The target was a Mor transcription activator domain-containing protein.

Target sequence: MRYETLPFETLQLVLDEENYKKVLKFCAGYAITFPKGKIIPELIMDSYKKMRKVGMSKPSTVAKLAEEFGKSKRWIYQILKENGL

Starting minibinder sequence: HHHPPRTPAARRAAEERARREAELLGVLREIMAELLDKQDPNSRFVRAIRRLIRENPGNFEAMLEIFANLIEYLAAKKRQ

A model of the two together, with the target as the first chain:
């Protein structure tokens, strides 16, 4: 599975012009990109385990995580499946 | 197993890279603090991002990933 990098269009959408220029300077000058990695999947796994430990059902936990992280329920189920849950 | 740089040129290059990384890390930390200050402090996502930043001081690669995911989250919110 490949980890995508953050497009510069997305940086520009979120950052004001001053901050965008600061970041862009490093990207152009030093060939730096922003990989998404496994940080969000790991956050989801940690939260899932905690919510299940206090008694939430799997479907309710998935629905809540989907809402909190701005993802579809299908996406959350796929993350769980990839990690043996 | 870690090897220090063996030549003076390699040592200088490693030091320059470390300075570059430290500078960008400082820029990213300031930008993320600005962005997070505008968010709901009770958001599970926001609390988790703040925790990841706190737990990875000076971890350049982790900071790139944390930044990428915060930006993507905020972009998704803007598009809603």
């Amino acid at each position: 599975m490949r980890y995508e990098t953050l497009p510069f269009e997305t940086l520009q959408l979120v950052l004001d012009e001053e901050n965008y220029k600061k970041v862009l300077k490093f990207c152009a000058g030093y060939a730096i990109t922003f990989p998404k990695g496994k940080i969000i999947p790991e956050l989801i796994m940690d939260s899932y385990k905690k919510m299940r430990k206090v008694g939430m059902s799997k479907p309710s936990t998935v629905a809540k995580l989907a809402e909190e992280f701005g993802k579809s329920k299908r996406w959350i189920y796929q993350i769980l499946k990839e990690n043996g849950l | 197993h870690h090897h220090p740089p063996r030549t003076p040129a390699a040592r200088r290059a490693a030091e320059e890279r470390a300075r570059r990384e430290a500078e960008l890390l400082g820029v990213l930390r300031e930008i993320m603090a600005e962005l997070l200050d505008k968010q709901d402090p009770n958001s599970r996502f926001v609390r988790a991002i703040r925790r990841l930043i706190r737990e990875n001081p000076g971890n350049f690669e982790a900071m790139l990933e944390i930044f990428a995911n915060l930006i993507e989250y905020l972009a998704a919110k803007k598009r809603q």

All structures and binding effects described here were predicted by computation, and none was measured.

The first trial applied Arg20Val/Ile31Val/Asn69Ser to the starting binder. Arg20 had lain against target Tyr30 and Ile31 against target Asn19, while Asn69 had touched target Ile40 and hydrogen-bonded to the backbone of target Lys36. The modelled interaction became weaker. Both valines kept their partners, but the shorter Ser69 lost the hydrogen bond, one possible cost among the three changes.

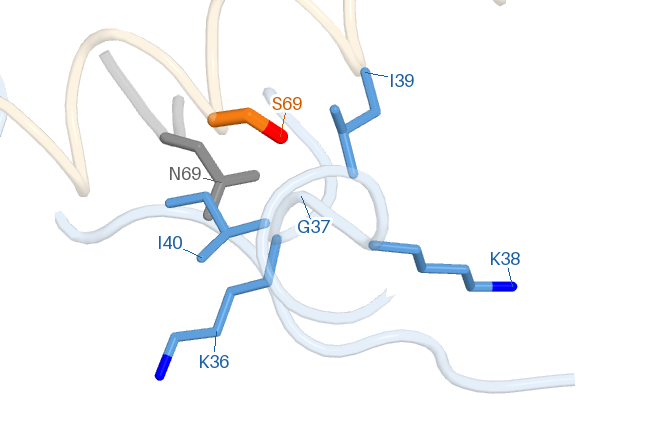
Asn69Ser near target Lys36 to Ile40, with the old side chain gray, the new one orange and target residues blue. Dashes in these pictures mark polar contacts in a single prediction; only those that persist from model to model count as bonds in the text.

The starting design, still the parent sequence, next received Phe45Tyr/Arg51Asn/Leu74Tyr. In its second helix, Phe45 had contacted target Ile40 and Phe69, and Arg51 had grazed target Leu43; in the third, Leu74 had met target Val14. The combination was predicted to be harmful. Tyr74 retained Val14, but Asn51 had no steady partner and Tyr45 lost Ile40, perhaps because a hydroxyl suited that nonpolar patch poorly.

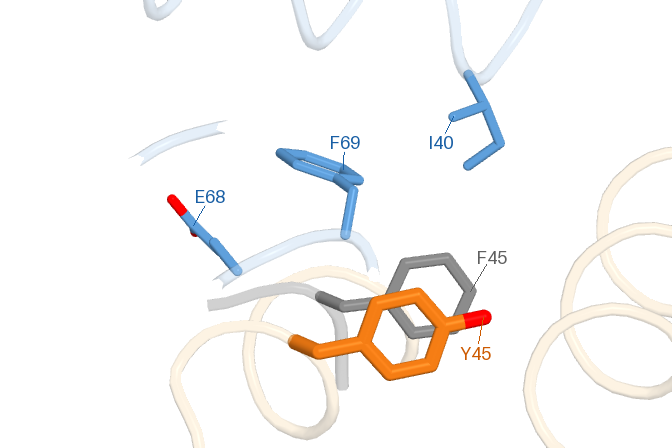
Phe45Tyr beside target Ile40, Glu68 and Phe69.

Glu23Val/Phe45His/Ile71Gln altered all three helices. Glu23 had rested on target Phe26, Phe45 on target Ile40 and Phe69, and Ile71 among target Leu6, Thr10, Leu11, Val14 and Leu15. The modelled interaction was far weaker, and no reliable bound arrangement emerged. Placing polar side chains in two hydrophobic sites was a plausible cause.

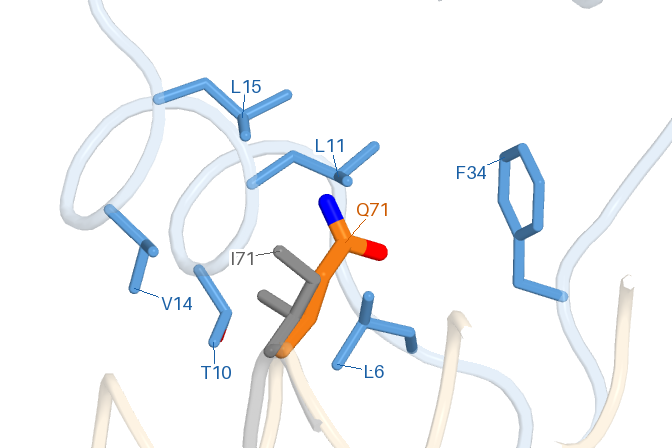
Ile71Gln, laid onto the parent's pose, among target Leu6, Thr10, Leu11, Val14, Leu15 and Phe34.

Glu23Met alone removed the charge from a side chain touching target Phe26. It was predicted to be harmless but brought no gain, so the parent sequence stood. Methionine met the same ring, suggesting that this contact did not require a carboxylate.

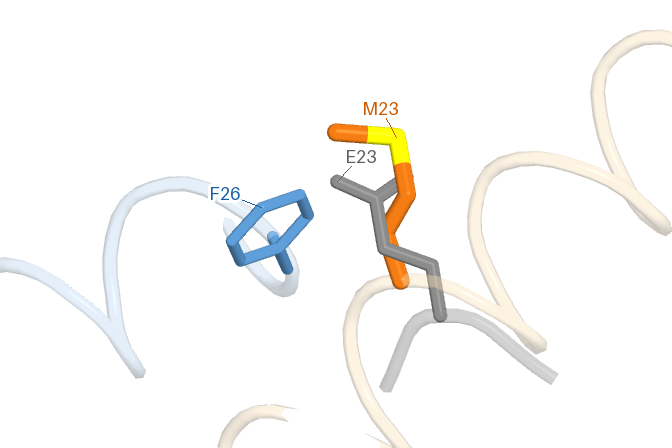
Glu23Met beside target Phe26.

Arg20His replaced the first-helix arginine that lay against target Tyr30. The modelled interaction grew stronger, and this variant became the parent sequence. His20 kept Tyr30, added contact with target Phe26 and hydrogen-bonded to that residue's backbone; binder Arg17 also reached Tyr30. The imidazole probably suited the site because it could both pack against aromatic rings and donate a hydrogen bond.

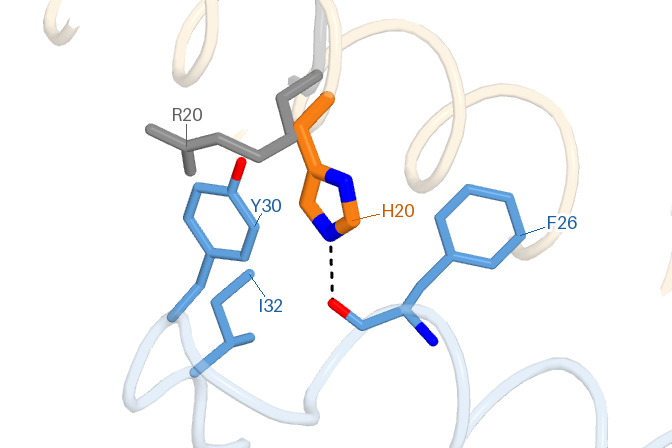
Arg20His with target Phe26, Tyr30 and Ile32.

Leu24Phe/Arg44Leu/Ala48Leu followed. Leu24 had touched target Phe26 and Ile32, Arg44 had contacted target Phe69 and formed a salt bridge with target Glu68, and Ala48 had scarcely reached target Leu43. Together the mutations were predicted to be helpful and were carried forward. Phe24 extended its contacts to target Val23, Cys27 and Phe34, and Leu48 settled against Leu43. Leu44 lay against Glu68 and hydrogen-bonded to it through its own backbone. Broader nonpolar packing may have outweighed the lost salt bridge.

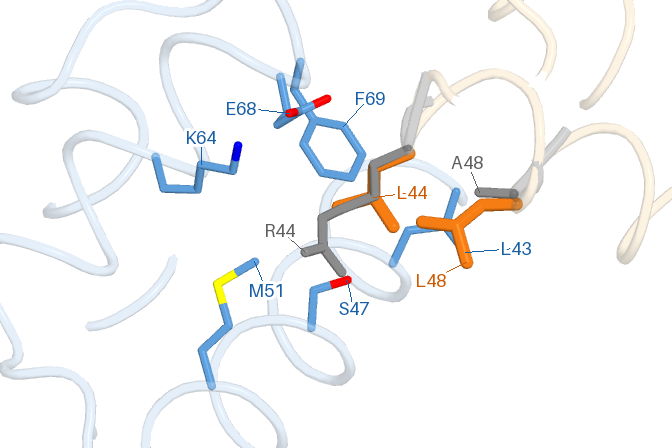
Arg44Leu/Ala48Leu near target Leu43, Glu68 and Phe69.

The next trial combined Glu34Asp/Leu44Ala/Phe60Tyr. Glu34 had hydrogen-bonded to target Asn19, Leu44 had engaged target Glu68, and Phe60 had touched target Ile32. A large weakening was predicted. The shorter Asp34 lost its partner, Ala44 still touched Glu68 but without the backbone hydrogen bond, and Tyr60 only brushed Ile32. Any of these losses could have contributed.

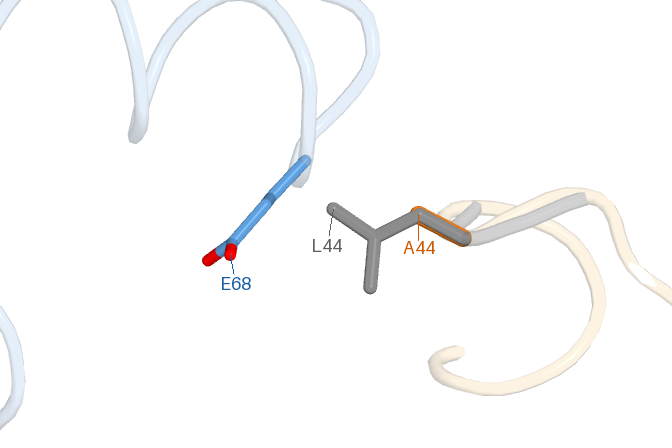
Leu44Ala beside target Glu68, with the old binder laid onto the new pose.

In His3Pro/Leu52Glu/Lys78Val, His3 had lacked a steady partner, Leu52 had contacted target Leu43, and Lys78 had touched target Leu13 and hydrogen-bonded to its backbone. The modelled interaction strengthened, making this the new parent sequence. Pro3 remained unengaged, Glu52 kept Leu43, and Val78 kept Leu13 without the hydrogen bond. Although binder Glu65 gained contact with target Lys36, the contacts did not readily explain the improvement.

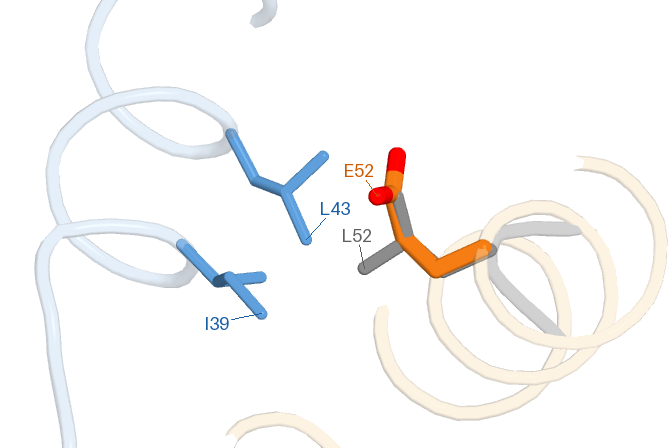
Leu52Glu near target Ile39 and Leu43.

His20Arg/Ile31Val/Asn69Glu changed the histidine at target Phe26 and Tyr30, the isoleucine at target Asn19, and the asparagine bonded to the backbone of target Lys36. The set was predicted to be very harmful. Val31 kept Asn19, but Arg20 made only glancing contacts, and Glu69, lacking an amide donor, touched only target Ile40. New salt bridges to target Lys22 and Lys25 apparently could not offset losses that included both hydrogen bonds to the target backbone.

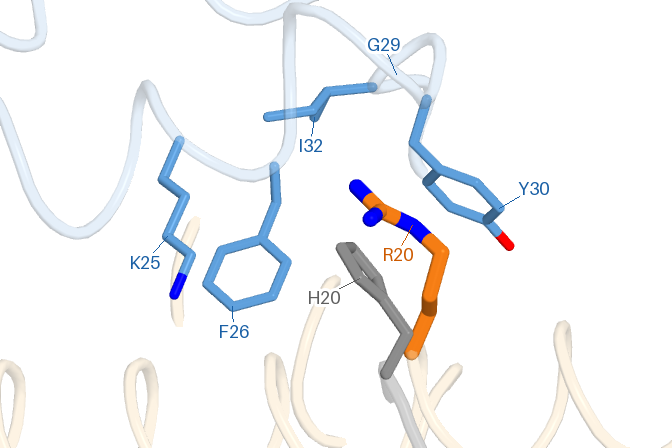
His20Arg near target Lys25, Phe26 and Tyr30.

Leu44Asp substituted only the binder residue that packed and hydrogen-bonded against target Glu68. The modelled interaction weakened sharply. Asp44 held no steady contact, probably because its short, negatively charged side chain was repelled by the glutamate and offered little surface for packing.

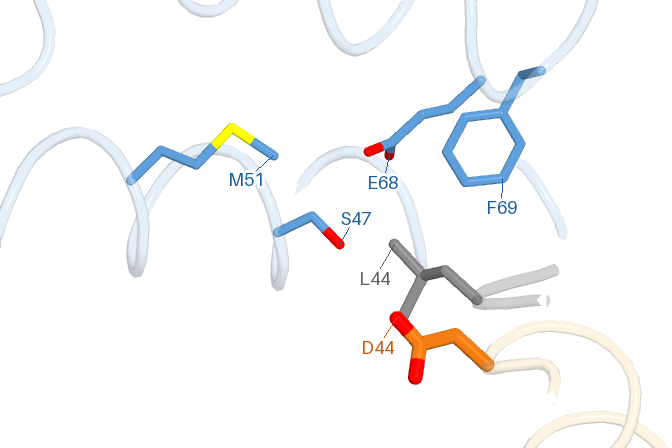
Leu44Asp near target Glu68 and Phe69.

Ala68Ser added a hydroxyl to a third-helix residue that sat against target Phe34 and Lys36. This was predicted to be highly harmful. Ser68 hydrogen-bonded to the backbone of target Pro35 but gave up the alanine's packing. Binder Asn69 also lost its hydrogen bond to Lys36, and binder Glu72 its salt bridge to target Lys71. The new polar bond seemed to come at the expense of the surrounding fit.

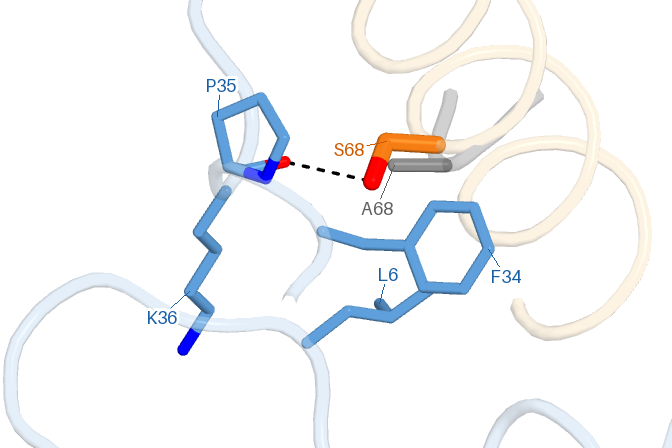
Ala68Ser among target Leu6, Phe34, Pro35 and Lys36.

Arg17Tyr/Ser43Asp/Ala68Gly involved the same alanine, along with Arg17, which had touched target Tyr30, and the loop residue Ser43, which had skimmed target Glu68. The modelled interaction was much weaker. Tyr17 retained Tyr30, whereas Asp43 had no steady partner, Gly68 hardly reached the target, and binder Leu44 lost Glu68. Both the missing methyl group and the extra acid near Glu68 were plausible causes.

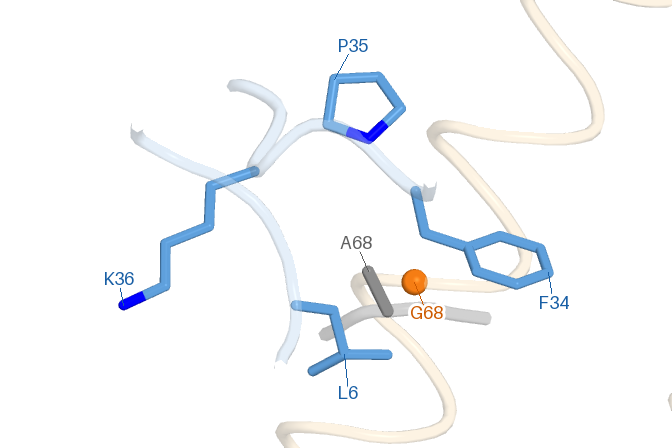
Ala68Gly near target Leu6, Phe34, Pro35 and Lys36.

Ala75Ser changed a third-helix residue only loosely touching target Thr10, Leu13 and Val14. The predicted interaction was essentially unchanged, and the mutation was not kept. Serine made the same marginal contacts, so the position probably had room for a hydroxyl.

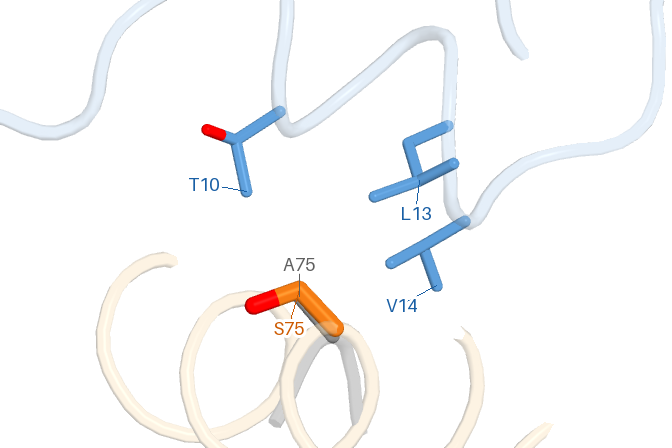
Ala75Ser near target Thr10, Leu13 and Val14.

Glu65Lys/Ile66Ala/Glu72Lys also lay in the third helix. Glu65 had contacted target Pro35, Lys36, Gly37 and Ile39, Ile66 had grazed Ile39, and Glu72 had formed salt bridges with target Lys36 and Lys71. The prediction was a far weaker interaction. Lys65 kept only Pro35 and Ile39, Ala66 lost contact, and Lys72 made no salt bridge. Reversing two charges beside the target's lysines probably replaced attraction with repulsion.

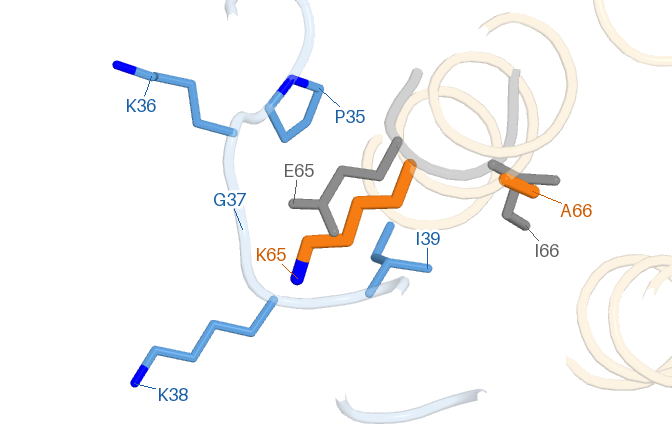
Glu65Lys/Ile66Ala beside target Pro35 to Ile39.

Phe24Leu restored the starting residue where the binder's ring had spanned target Val23, Phe26, Cys27, Ile32 and Phe34. The modelled interaction became weaker. Leucine reached only Phe26 and Ile32, although binder Leu28 regained Phe34. This isolated reversal supported a contribution from phenylalanine to the earlier gain, most likely through fuller coverage of the hydrophobic patch.

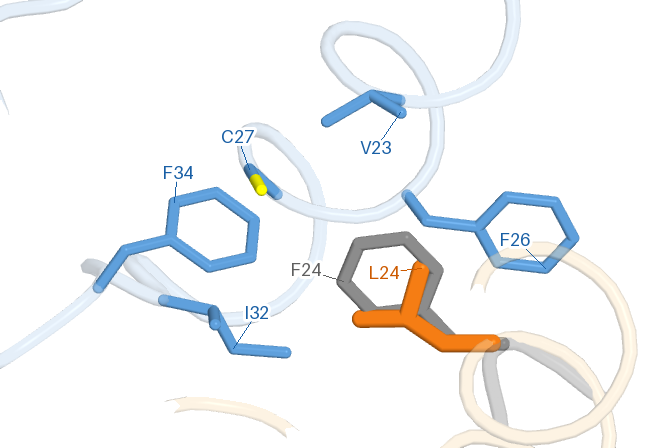
Phe24Leu among target Val23, Phe26, Cys27, Ile32 and Phe34.

With Glu16Gln/Glu72Leu/Val78Leu, the affected residues were Glu16, at the fringe of target Tyr30; Glu72, paired with target Lys36 and Lys71; and Val78, against target Leu13. The mutations were predicted to be very harmful. Gln16 remained marginal, Leu72 packed against target Leu6 and Lys36, and Leu78 added target Val14. The extra nonpolar contact apparently did not make up for the lost salt bridges, though position 72 was not changed alone.

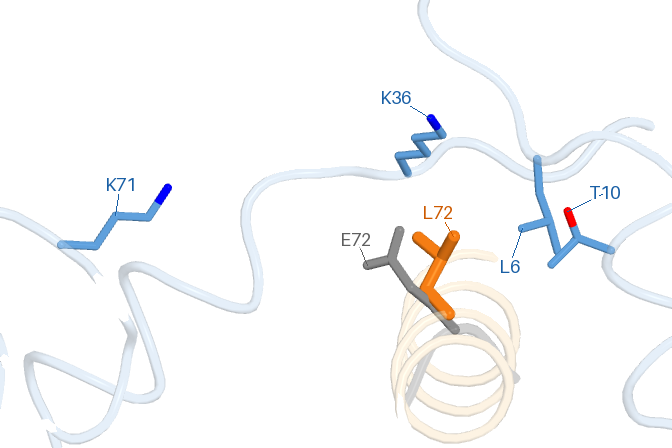
Glu72Leu near target Leu6, Thr10, Lys36 and Lys71.

His20Arg/Leu44Arg/Glu52Leu returned three positions to their starting residues. His20 had engaged target Phe26 and Tyr30, Leu44 target Glu68, and Glu52 target Leu43. The modelled interaction weakened greatly. Leu52 gained target Ile39, but Arg20 kept only Tyr30, and Arg44 touched Glu68 without a salt bridge or the backbone hydrogen bond. Binder Leu48 also lost Leu43. Losing the histidine's hydrogen bond and the second helix's fit probably both contributed.

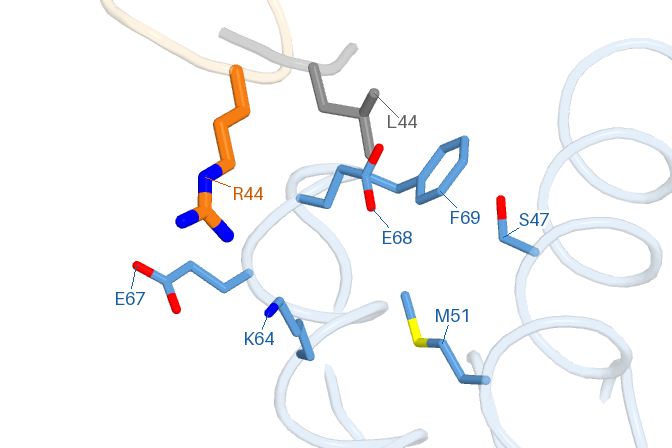
Leu44Arg near target Glu67, Glu68 and Phe69.

The best design overall therefore carried His3Pro/Arg20His/Leu24Phe/Arg44Leu/Ala48Leu/Leu52Glu/Lys78Val. Its interface was modelled with confidence, and its predicted interaction was far stronger than that of the starting binder.

Final sequence: HHPPPRTPAARRAAEERARHEAEFLGVLREIMAELLDKQDPNSLFVRLIRREIRENPGNFEAMLEIFANLIEYLAAKVRQ

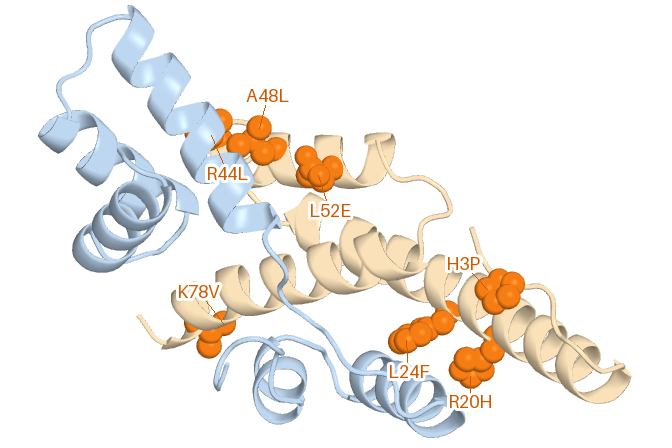
The final complex, with the target pale blue, the binder pale orange and side chains differing from the start as orange spheres.

For this target, the predictions favored nonpolar packing supported by well-placed polar bonds. Single mutations gave the clearest preferences in the binder: histidine at 20 for target Phe26 and Tyr30, a broad aromatic ring at 24 for the patch around target Ile32 and Phe34, a small nonpolar alanine at 68 against target Phe34 and Lys36, and leucine over aspartate at 44 beside target Glu68. Combined mutations suggested, less directly, keeping hydrophobic Phe45 and Leu48 at target Phe69 and Leu43, and Ile71 among the target's N-terminal leucines. They likewise favored Asn69 for the backbone of target Lys36, and acidic residues at 65 and 72 near the target's lysines. Positions 23 and 75 tolerated the substitutions tried alone. The predictions argued against an acid at 44, a hydroxyl at 68 and a smaller residue at 24, and more tentatively against polar groups in the hydrophobic sites or positive charge facing target Lys36 and Lys71.